# Shaping a minibinder against S-adenosylmethionine decarboxylase

The starting design was a helical minibinder of 74 residues that lay across a β-sheet of its target, S-adenosylmethionine decarboxylase from Nitrobacteraceae. All structures and binding effects described here were predicted, not measured, and may be mistaken.

Target sequence: MLMTHILAELYDCPDVIHDAEALAEAAKTAAQSVGATIVGEYEVRYVPHGLTIAIFLGESHIVLTTWPEYRLLLVDILLCNPEMDPQAVVEQIQRQICPGGQMVVHETPRRIAARP

Starting binder sequence: EKEEIALAKRILEYFKELEEDSELPARDTPKIQQSILDLADLYALYESPEIIKLPKEAMDVLVRASKKANADAQ

Backbone model:
Amino acid sequence: MLMTHILAELYDCPDVIHDAEALAEAAKTAAQSVGATIVGEYEVRYVPHGLTIAIFLGESHIVLTTWPEYRLLLVDILLCNPEMDPQAVVEQIQRQICPGGQMVVHETPRRIAARP
Amino acid sequence: EKEEIALAKRILEYFKELEEDSELPARDTPKIQQSILDLADLYALYESPEIIKLPKEAMDVLVRASKKANADAQ
Repeated sequence: MLMTHILAELYDCPDVIHDAEALAEAAKTAAQSVGATIVGEYEVRYVPHGLTIAIFLGESHIVLTTWPEYRLLLVDILLCNPEMDPQAVVEQIQRQICPGGQMVVHETPRRIAARP
Repeated sequence: EKEEIALAKRILEYFKELEEDSELPARDTPKIQQSILDLADLYALYESPEIIKLPKEAMDVLVRASKKANADAQ
């Protein structure tokens, strides 16, 4: 079974990319909009700046990483439910965090390996 | 699954070293980010109880290391 792994680059993001709470809420809201269940939330702050927000979902994930010096947000989405649309998730995150910025989306098919 | 468990354990040990040294320097940021993504993939793609527990444990360690490093940088 093929799943779509999205890696998105959001450019020219506003100062909200410094706001871990806003990033986490955006990711959680987008996950809930496609029916995903949140099972873990992690905030990692780098020195001197930069954030990673990792949202573990039931058999899925959303990970946001900021590069403030480039006004860049990286979004990594893997949804292990083929009925969930990862493109809709990334677009909702863009609307909430980086409206009007440029977005480049890379899609990688992921095969679910045979399980022992 | 043995390879996935070994990967998660290596990342856990790496994050424990970061916690002990209070270091989240910018030069290591890409390695830390890739490690987070590797853990997220392991959690998302595998249902084994051993595999599921290790990524969450590792992330807990990293969050503590992050808090310590940022407190020390002030």

Along helix 2, binder I32, Q33, I36 and L37 covered target Y46, W67, T52 and V63, and binder D41 formed a salt bridge with target R110. The backbones of binder L24 and A26 hydrogen-bonded to that of target V47. From helix 3, binder M59, L62 and V63 rested on a patch formed by target Y42, V44 and F56. Each trial mutated the best design so far, called the template, and was compared with it.

## Helix 2 across the sheet

In trial 1, variant L37P was predicted to be strongly affinity-lowering. The leucine had lain against target V63 and D76, and the variant could not be placed reliably on the target. Proline lacks the amide hydrogen that a helix needs, so it probably distorted the main binding helix as well as removing those contacts.

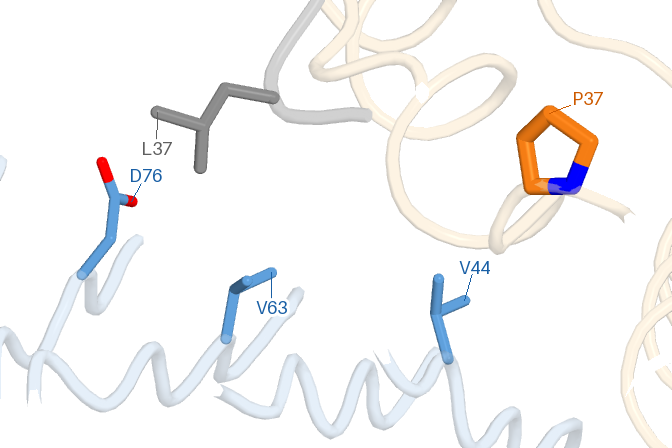
L37P is overlaid on the template's pose near target V44, V63 and D76, with the old side chain gray, the new one orange and target residues blue. These views use one predicted model apiece and draw its polar contacts as dashes; only those that persist from model to model count as bonds in the text.

According to the prediction for trial 2, the I32P/K56R variant bound far worse than the template. Binder I32 had leaned on target Y46, while K56 in helix 3 only grazed target V39 and Y42. No dependable pose emerged. Another proline within helix 2 was the likelier cause, although the two mutations were not separated.

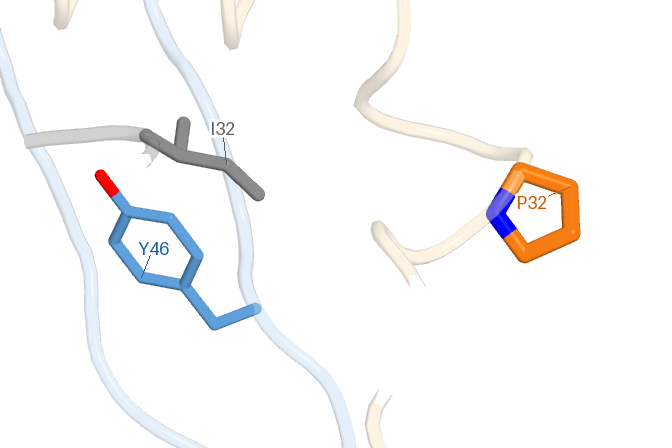
I32P is overlaid on the template's pose beside target Y46.

## The rim and center of the interface

Trial 3 set L45D/N70E against the template, and the advantage in predicted binding went to the variant. At the end of helix 2, binder L45 had brushed target C80, R110, I112 and R115, whereas aspartate brushed only I112. In helix 3, N70 had hydrogen-bonded to the backbone of target R45, and glutamate instead formed a salt bridge with that arginine. Binder Q33 also gained a hydrogen bond to target T65. Charge pairing may have helped, but neither mutation was tested alone here. Both entered the template.

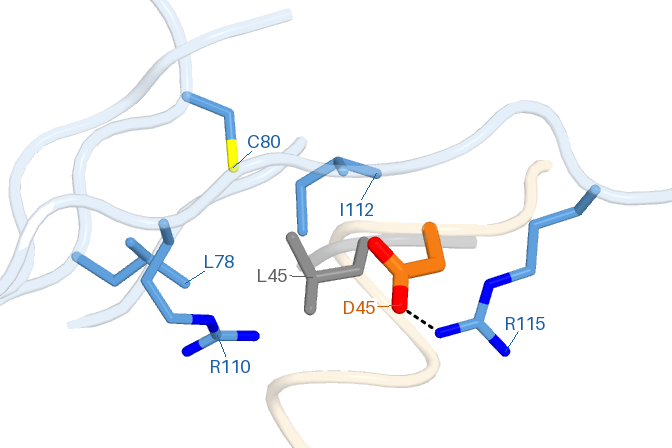
L45D is shown with target L78, C80, R110, I112 and R115.

Introduced into the template in trial 4, L37H/L62V/V63R produced a large loss in predicted binding. Binder L37 had contacted target H61, V63 and D76, while binder L62 and V63 had covered target V44 and Y42, respectively. The variant had no convincing placement. Shortening one hydrophobic side chain and making two others polar plausibly spoiled the packing of both helices, though the share of each mutation was unknown.

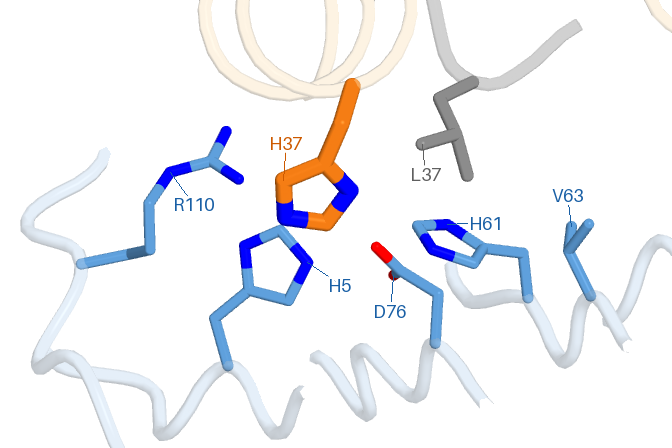
L37H is overlaid on the template's pose among target H5, H61, V63, D76 and R110.

In trial 5, L24Q was computed to lower affinity sharply. Near the start of helix 2, the leucine had rested on target Y46 and made a backbone hydrogen bond with target V47. With glutamine, the binding arrangement became uncertain. Because glutamine offers the same backbone groups, the loss probably arose from exchanging a nonpolar side chain for a polar one.

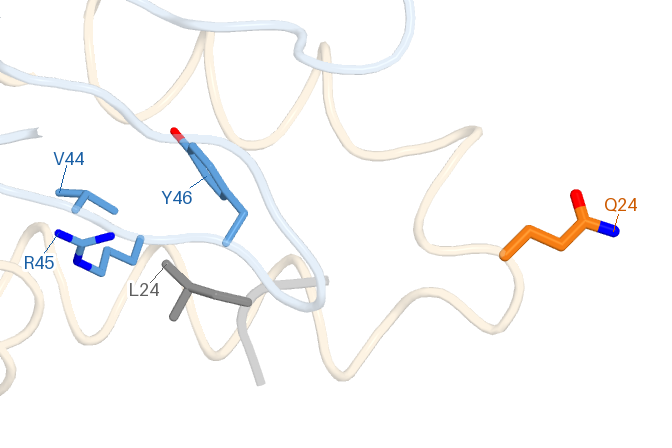
L24Q is overlaid on the template's pose near target V44, R45 and Y46.

The D45W variant of trial 6 was predicted to bind worse than the template. Where aspartate had only skimmed target I112, tryptophan spread over target M3, L78, C80, R110 and I112, with a backbone hydrogen bond to R115. Meanwhile, binder A44 moved from target E59 to S60, and binder L37 lost contact with target H61. The bulky ring may have won its contacts at the expense of the seating of helix 2.

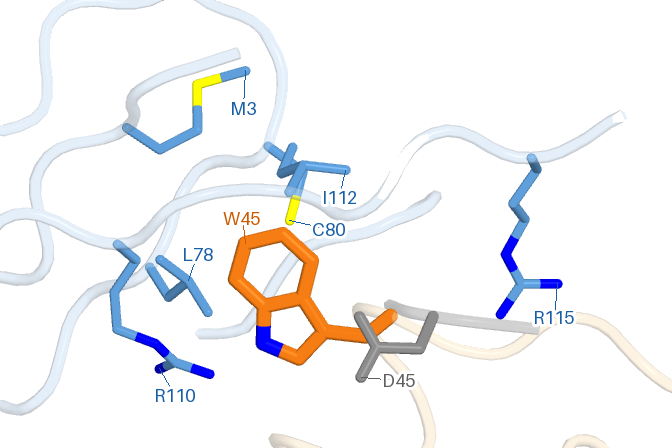
D45W is shown with target M3, L78, C80, R110, I112 and R115.

## Helix 3 and the aromatic patch

When trial 7 compared K56E/V63S with the template, predicted binding heavily favored the template. Binder V63 had sat against target Y42, which K56 touched lightly, and the variant found no trustworthy pose. A small, polar serine would be expected to cover an aromatic ring poorly, but the charge reversal could also have contributed.

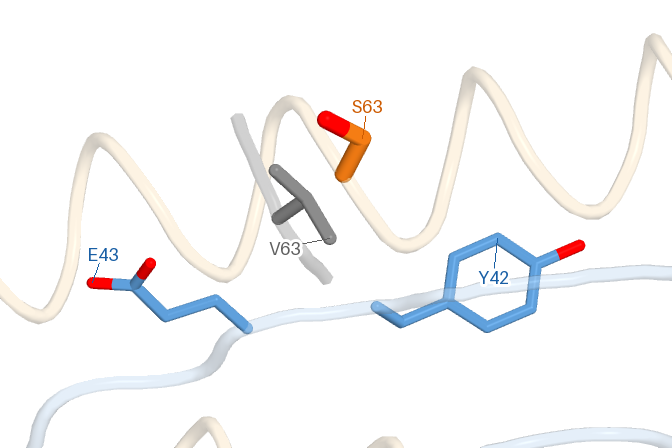
V63S is overlaid on the template's pose beside target Y42 and E43.

In trial 8, introducing M59F caused a large drop in modelled binding. Phenylalanine met the same partners as methionine, target Y42 and F56. However, binder Q33 lost its hydrogen bond to target T65, and binder L37 lost contact with target H61. A flexible methionine may have fitted between the target's rings in a way that a rigid ring could not without disturbing helix 2.

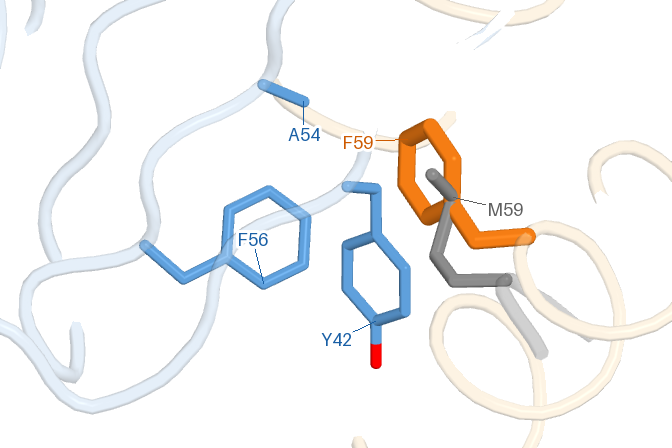
M59F is shown with target Y42, A54 and F56.

## Helix 2 from end to end

Variant P25Y, in trial 9, was predicted to be affinity-enhancing. Proline had scarcely reached target Y46 and V47. Tyrosine lay against both, as well as target R45, and hydrogen-bonded to the R45 backbone. Binder L24 left target Y46, and binder L24 and A26 lost their backbone bonds to target V47. New contacts joined binder A26 to target V47, binder Q33 to target Y46, and the binder's own Y46 to target E59. The broader packing apparently outweighed the lost bonds, and Y25 was carried forward.

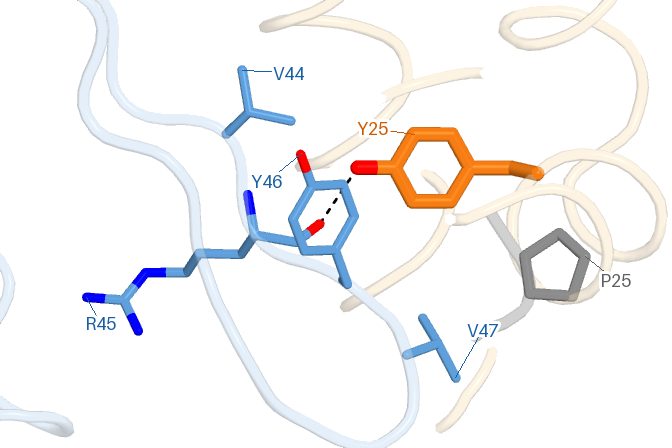
P25Y is shown with target V44, R45, Y46 and V47, with the earlier binder laid onto the new pose.

According to the prediction for trial 10, A44S bound better than the template. Alanine had made only glancing contacts around target S60 and L78. Serine settled against both, hydrogen-bonded to the backbone and side chain of target H61, and bonded through its own backbone to target R115. Binder Y43 shifted from target V39 toward L57 and S60, while binder A40 lost target F56 and binder K56 lost a bond to the target V39 backbone. A small hydroxyl seemed well suited to the polar groups here, and S44 joined the template.

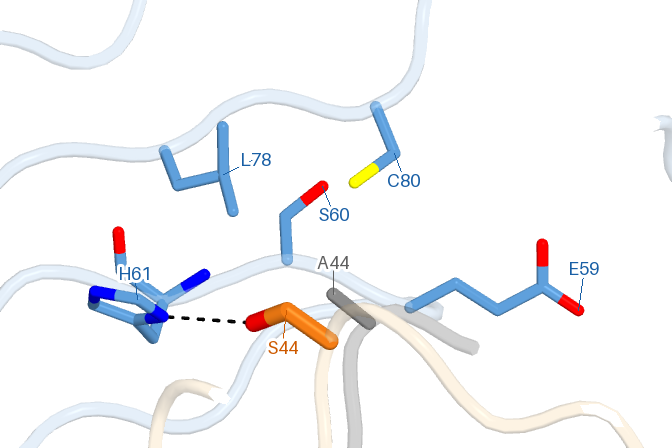
A44S is shown with target E59, S60, H61, L78 and C80.

Trial 11 matched Q33I against the template, which held a wide advantage in computed binding. Glutamine had lain against target Y46, T65 and W67. Isoleucine kept no consistent contact, the binder shifted, and contacts were lost at both ends of helix 2. The site probably called for the reach and polar tip of glutamine, which a branched hydrocarbon lacks.

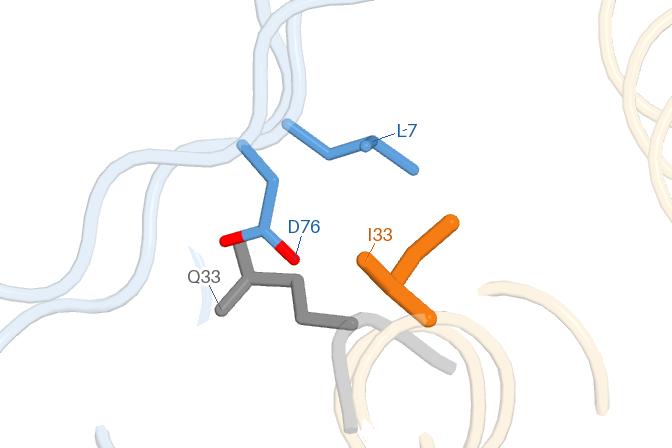
Q33I is shown with target L7 and D76, with the earlier binder laid onto the new pose.

Introduced together in trial 12, Y25W/A40Y/S44N produced a steep loss in predicted binding. Binder W25 touched target V44 and Y46 but lacked tyrosine's bond to the R45 backbone. Binder Y40 reached across target A54, I55, F56, H61 and V63, trading alanine's backbone bond to H61 for a bond to the A54 backbone. Binder N44 bonded to target S60 and H61 but lost serine's links to the H61 backbone and R115. Three larger side chains may have disrupted a close fit, though none could be blamed individually.

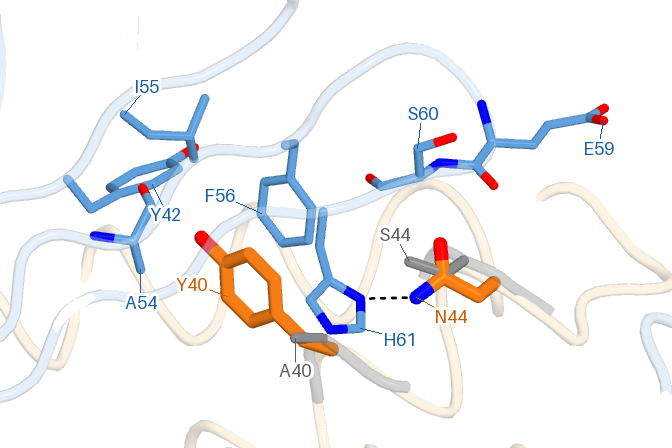
S44N and A40Y are shown with target residues including A54, F56, S60 and H61.

## The connecting loop and its flanking helices

In trial 13, variant Y46V/V63L was predicted to weaken affinity greatly. In the binder's loop, Y46 had hydrogen-bonded to target E59 and, through its backbone, to R115, whereas valine made no lasting contact. Binder position 63 moved from target Y42 to V44, and binder Y43 lost its hold on target L57. Either mutation could have been responsible.

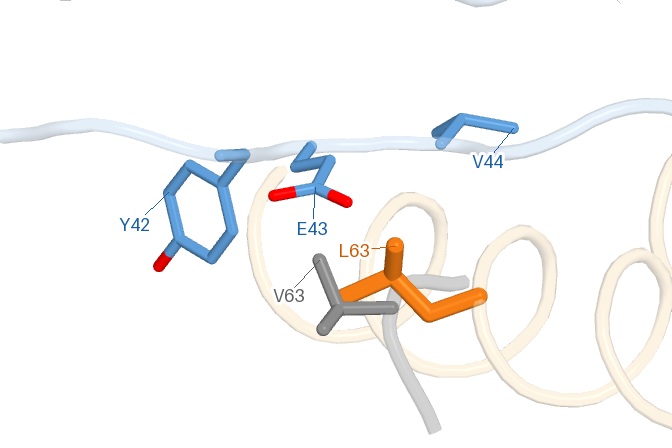
V63L is shown with target Y42, E43 and V44.

The E70N variant of trial 14 was modelled as binding about as well as the template. By then the glutamate only grazed target R45, and asparagine restored packing and a hydrogen bond to that residue's backbone. Binder E47 also came close to the like-charged target E59. The tie suggested that a charge at binder position 70 was dispensable in this setting. The template kept E70.

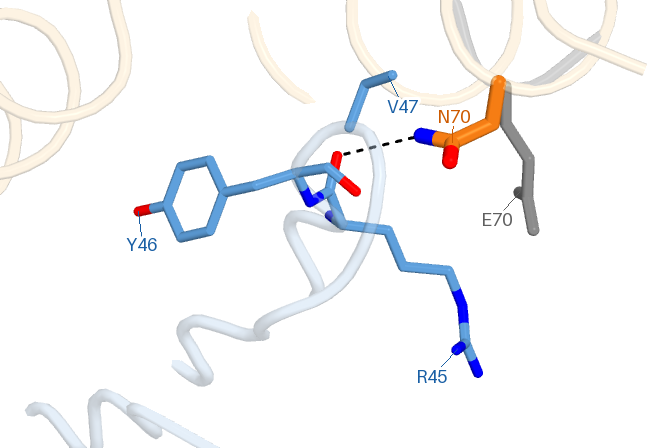
E70N is shown with target R45, Y46 and V47.

Trial 15, E47P versus the template, ended roughly level in predicted binding. The loop glutamate had touched target A113, and proline lay against target E59 and R115 instead. Binder S44 lost its bond to the target H61 backbone, and binder Y46 lost its packing on target E59. Gains and losses may have cancelled, and the template was unchanged.

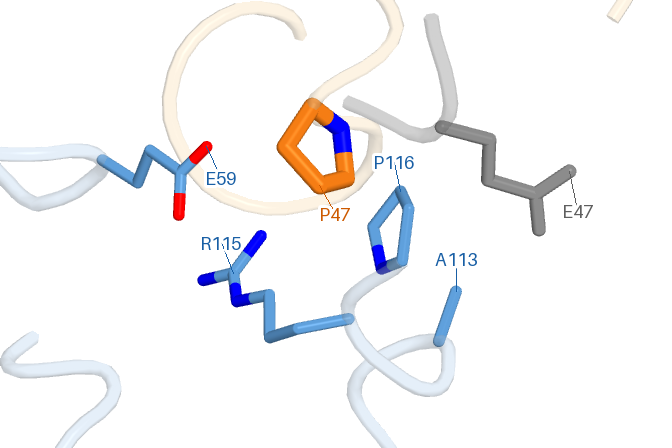
E47P is shown with target E59, A113, R115 and P116.

Introduced in trial 16, D45L/E47P/P55V produced a gain in predicted binding. Binder position 45 exchanged target I112 for L78 and R110, and P47 again met target E59 and R115. In helix 3, V55 rested on target F56, which proline had hardly reached, while binder K56 left that ring. Since E47P alone had been neutral, the nonpolar packing at 45 or 55 probably contributed, perhaps in concert with P47. All three were kept.

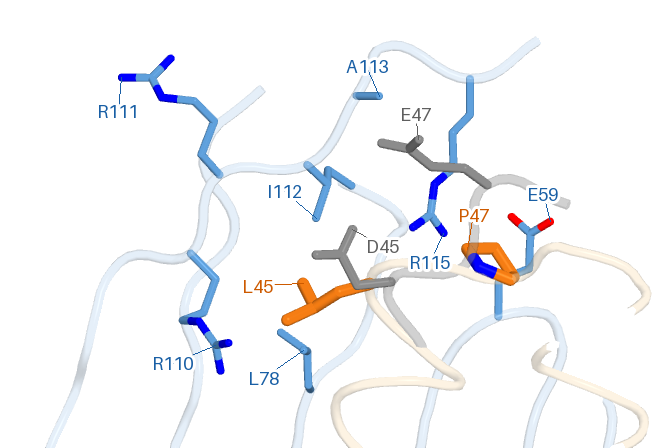
D45L and E47P are shown with target residues including E59, L78, R110, I112 and R115.

In trial 17, variant Y43W was predicted to be roughly affinity-preserving. Near the end of helix 2, tyrosine had contacted target F56, L57, E59 and S60. Tryptophan leaned on target V39 and F56, kept the hydrogen bond to the L57 backbone and added one to that of S60. Either aromatic residue seemed to serve, and Y43 stayed.

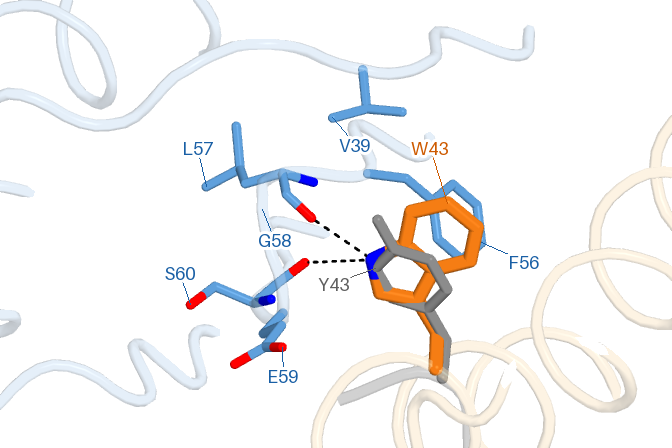
Y43W is shown with target V39, F56, L57, G58, E59 and S60.

## The whole interface

The best design overall came from trial 16 and was predicted to bind far better than the start, in a confidently modelled complex. It carried P25Y/A44S/E47P/P55V/N70E, with position 45 back at leucine.

Final binder sequence: EKEEIALAKRILEYFKELEEDSELYARDTPKIQQSILDLADLYSLYPSPEIIKLVKEAMDVLVRASKKAEADAQ

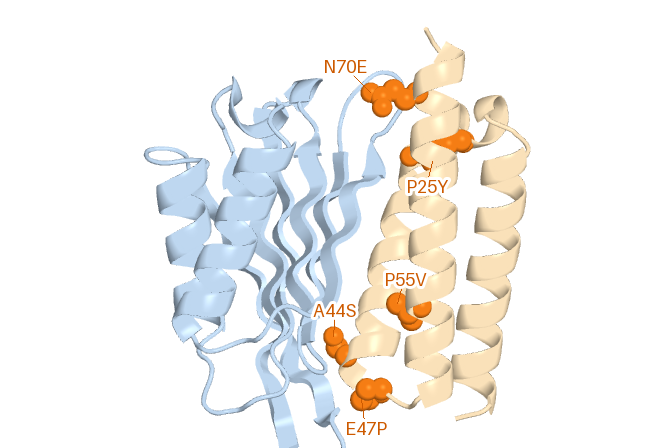
The final complex is shown with the target pale blue, the binder pale orange and the side chains that differ from the start as orange spheres.

The predictions favored an unbroken helix 2, with binder Q33 reaching target Y46, T65 and W67, nonpolar side chains at binder positions 24, 32 and 37, and binder D41, which was never varied, beside target R110. They favored tyrosine at binder 25 against target R45 and Y46, a small hydroxyl at binder 44 for target H61, and tyrosine or tryptophan at binder 43. On helix 3, the preferred design covered target Y42, V44 and F56 with a flexible M59 and aliphatic residues at 55, 62 and 63. Binder positions 47 and 70 tolerated the alternatives tried.

The predictions disfavored proline in the middle of helix 2, as well as glutamine at binder 24, isoleucine at 33, tryptophan at 45 and phenylalanine at 59. Replacing binder A40, Y46, L62 or V63 also went with large predicted losses, although those positions were changed only alongside others.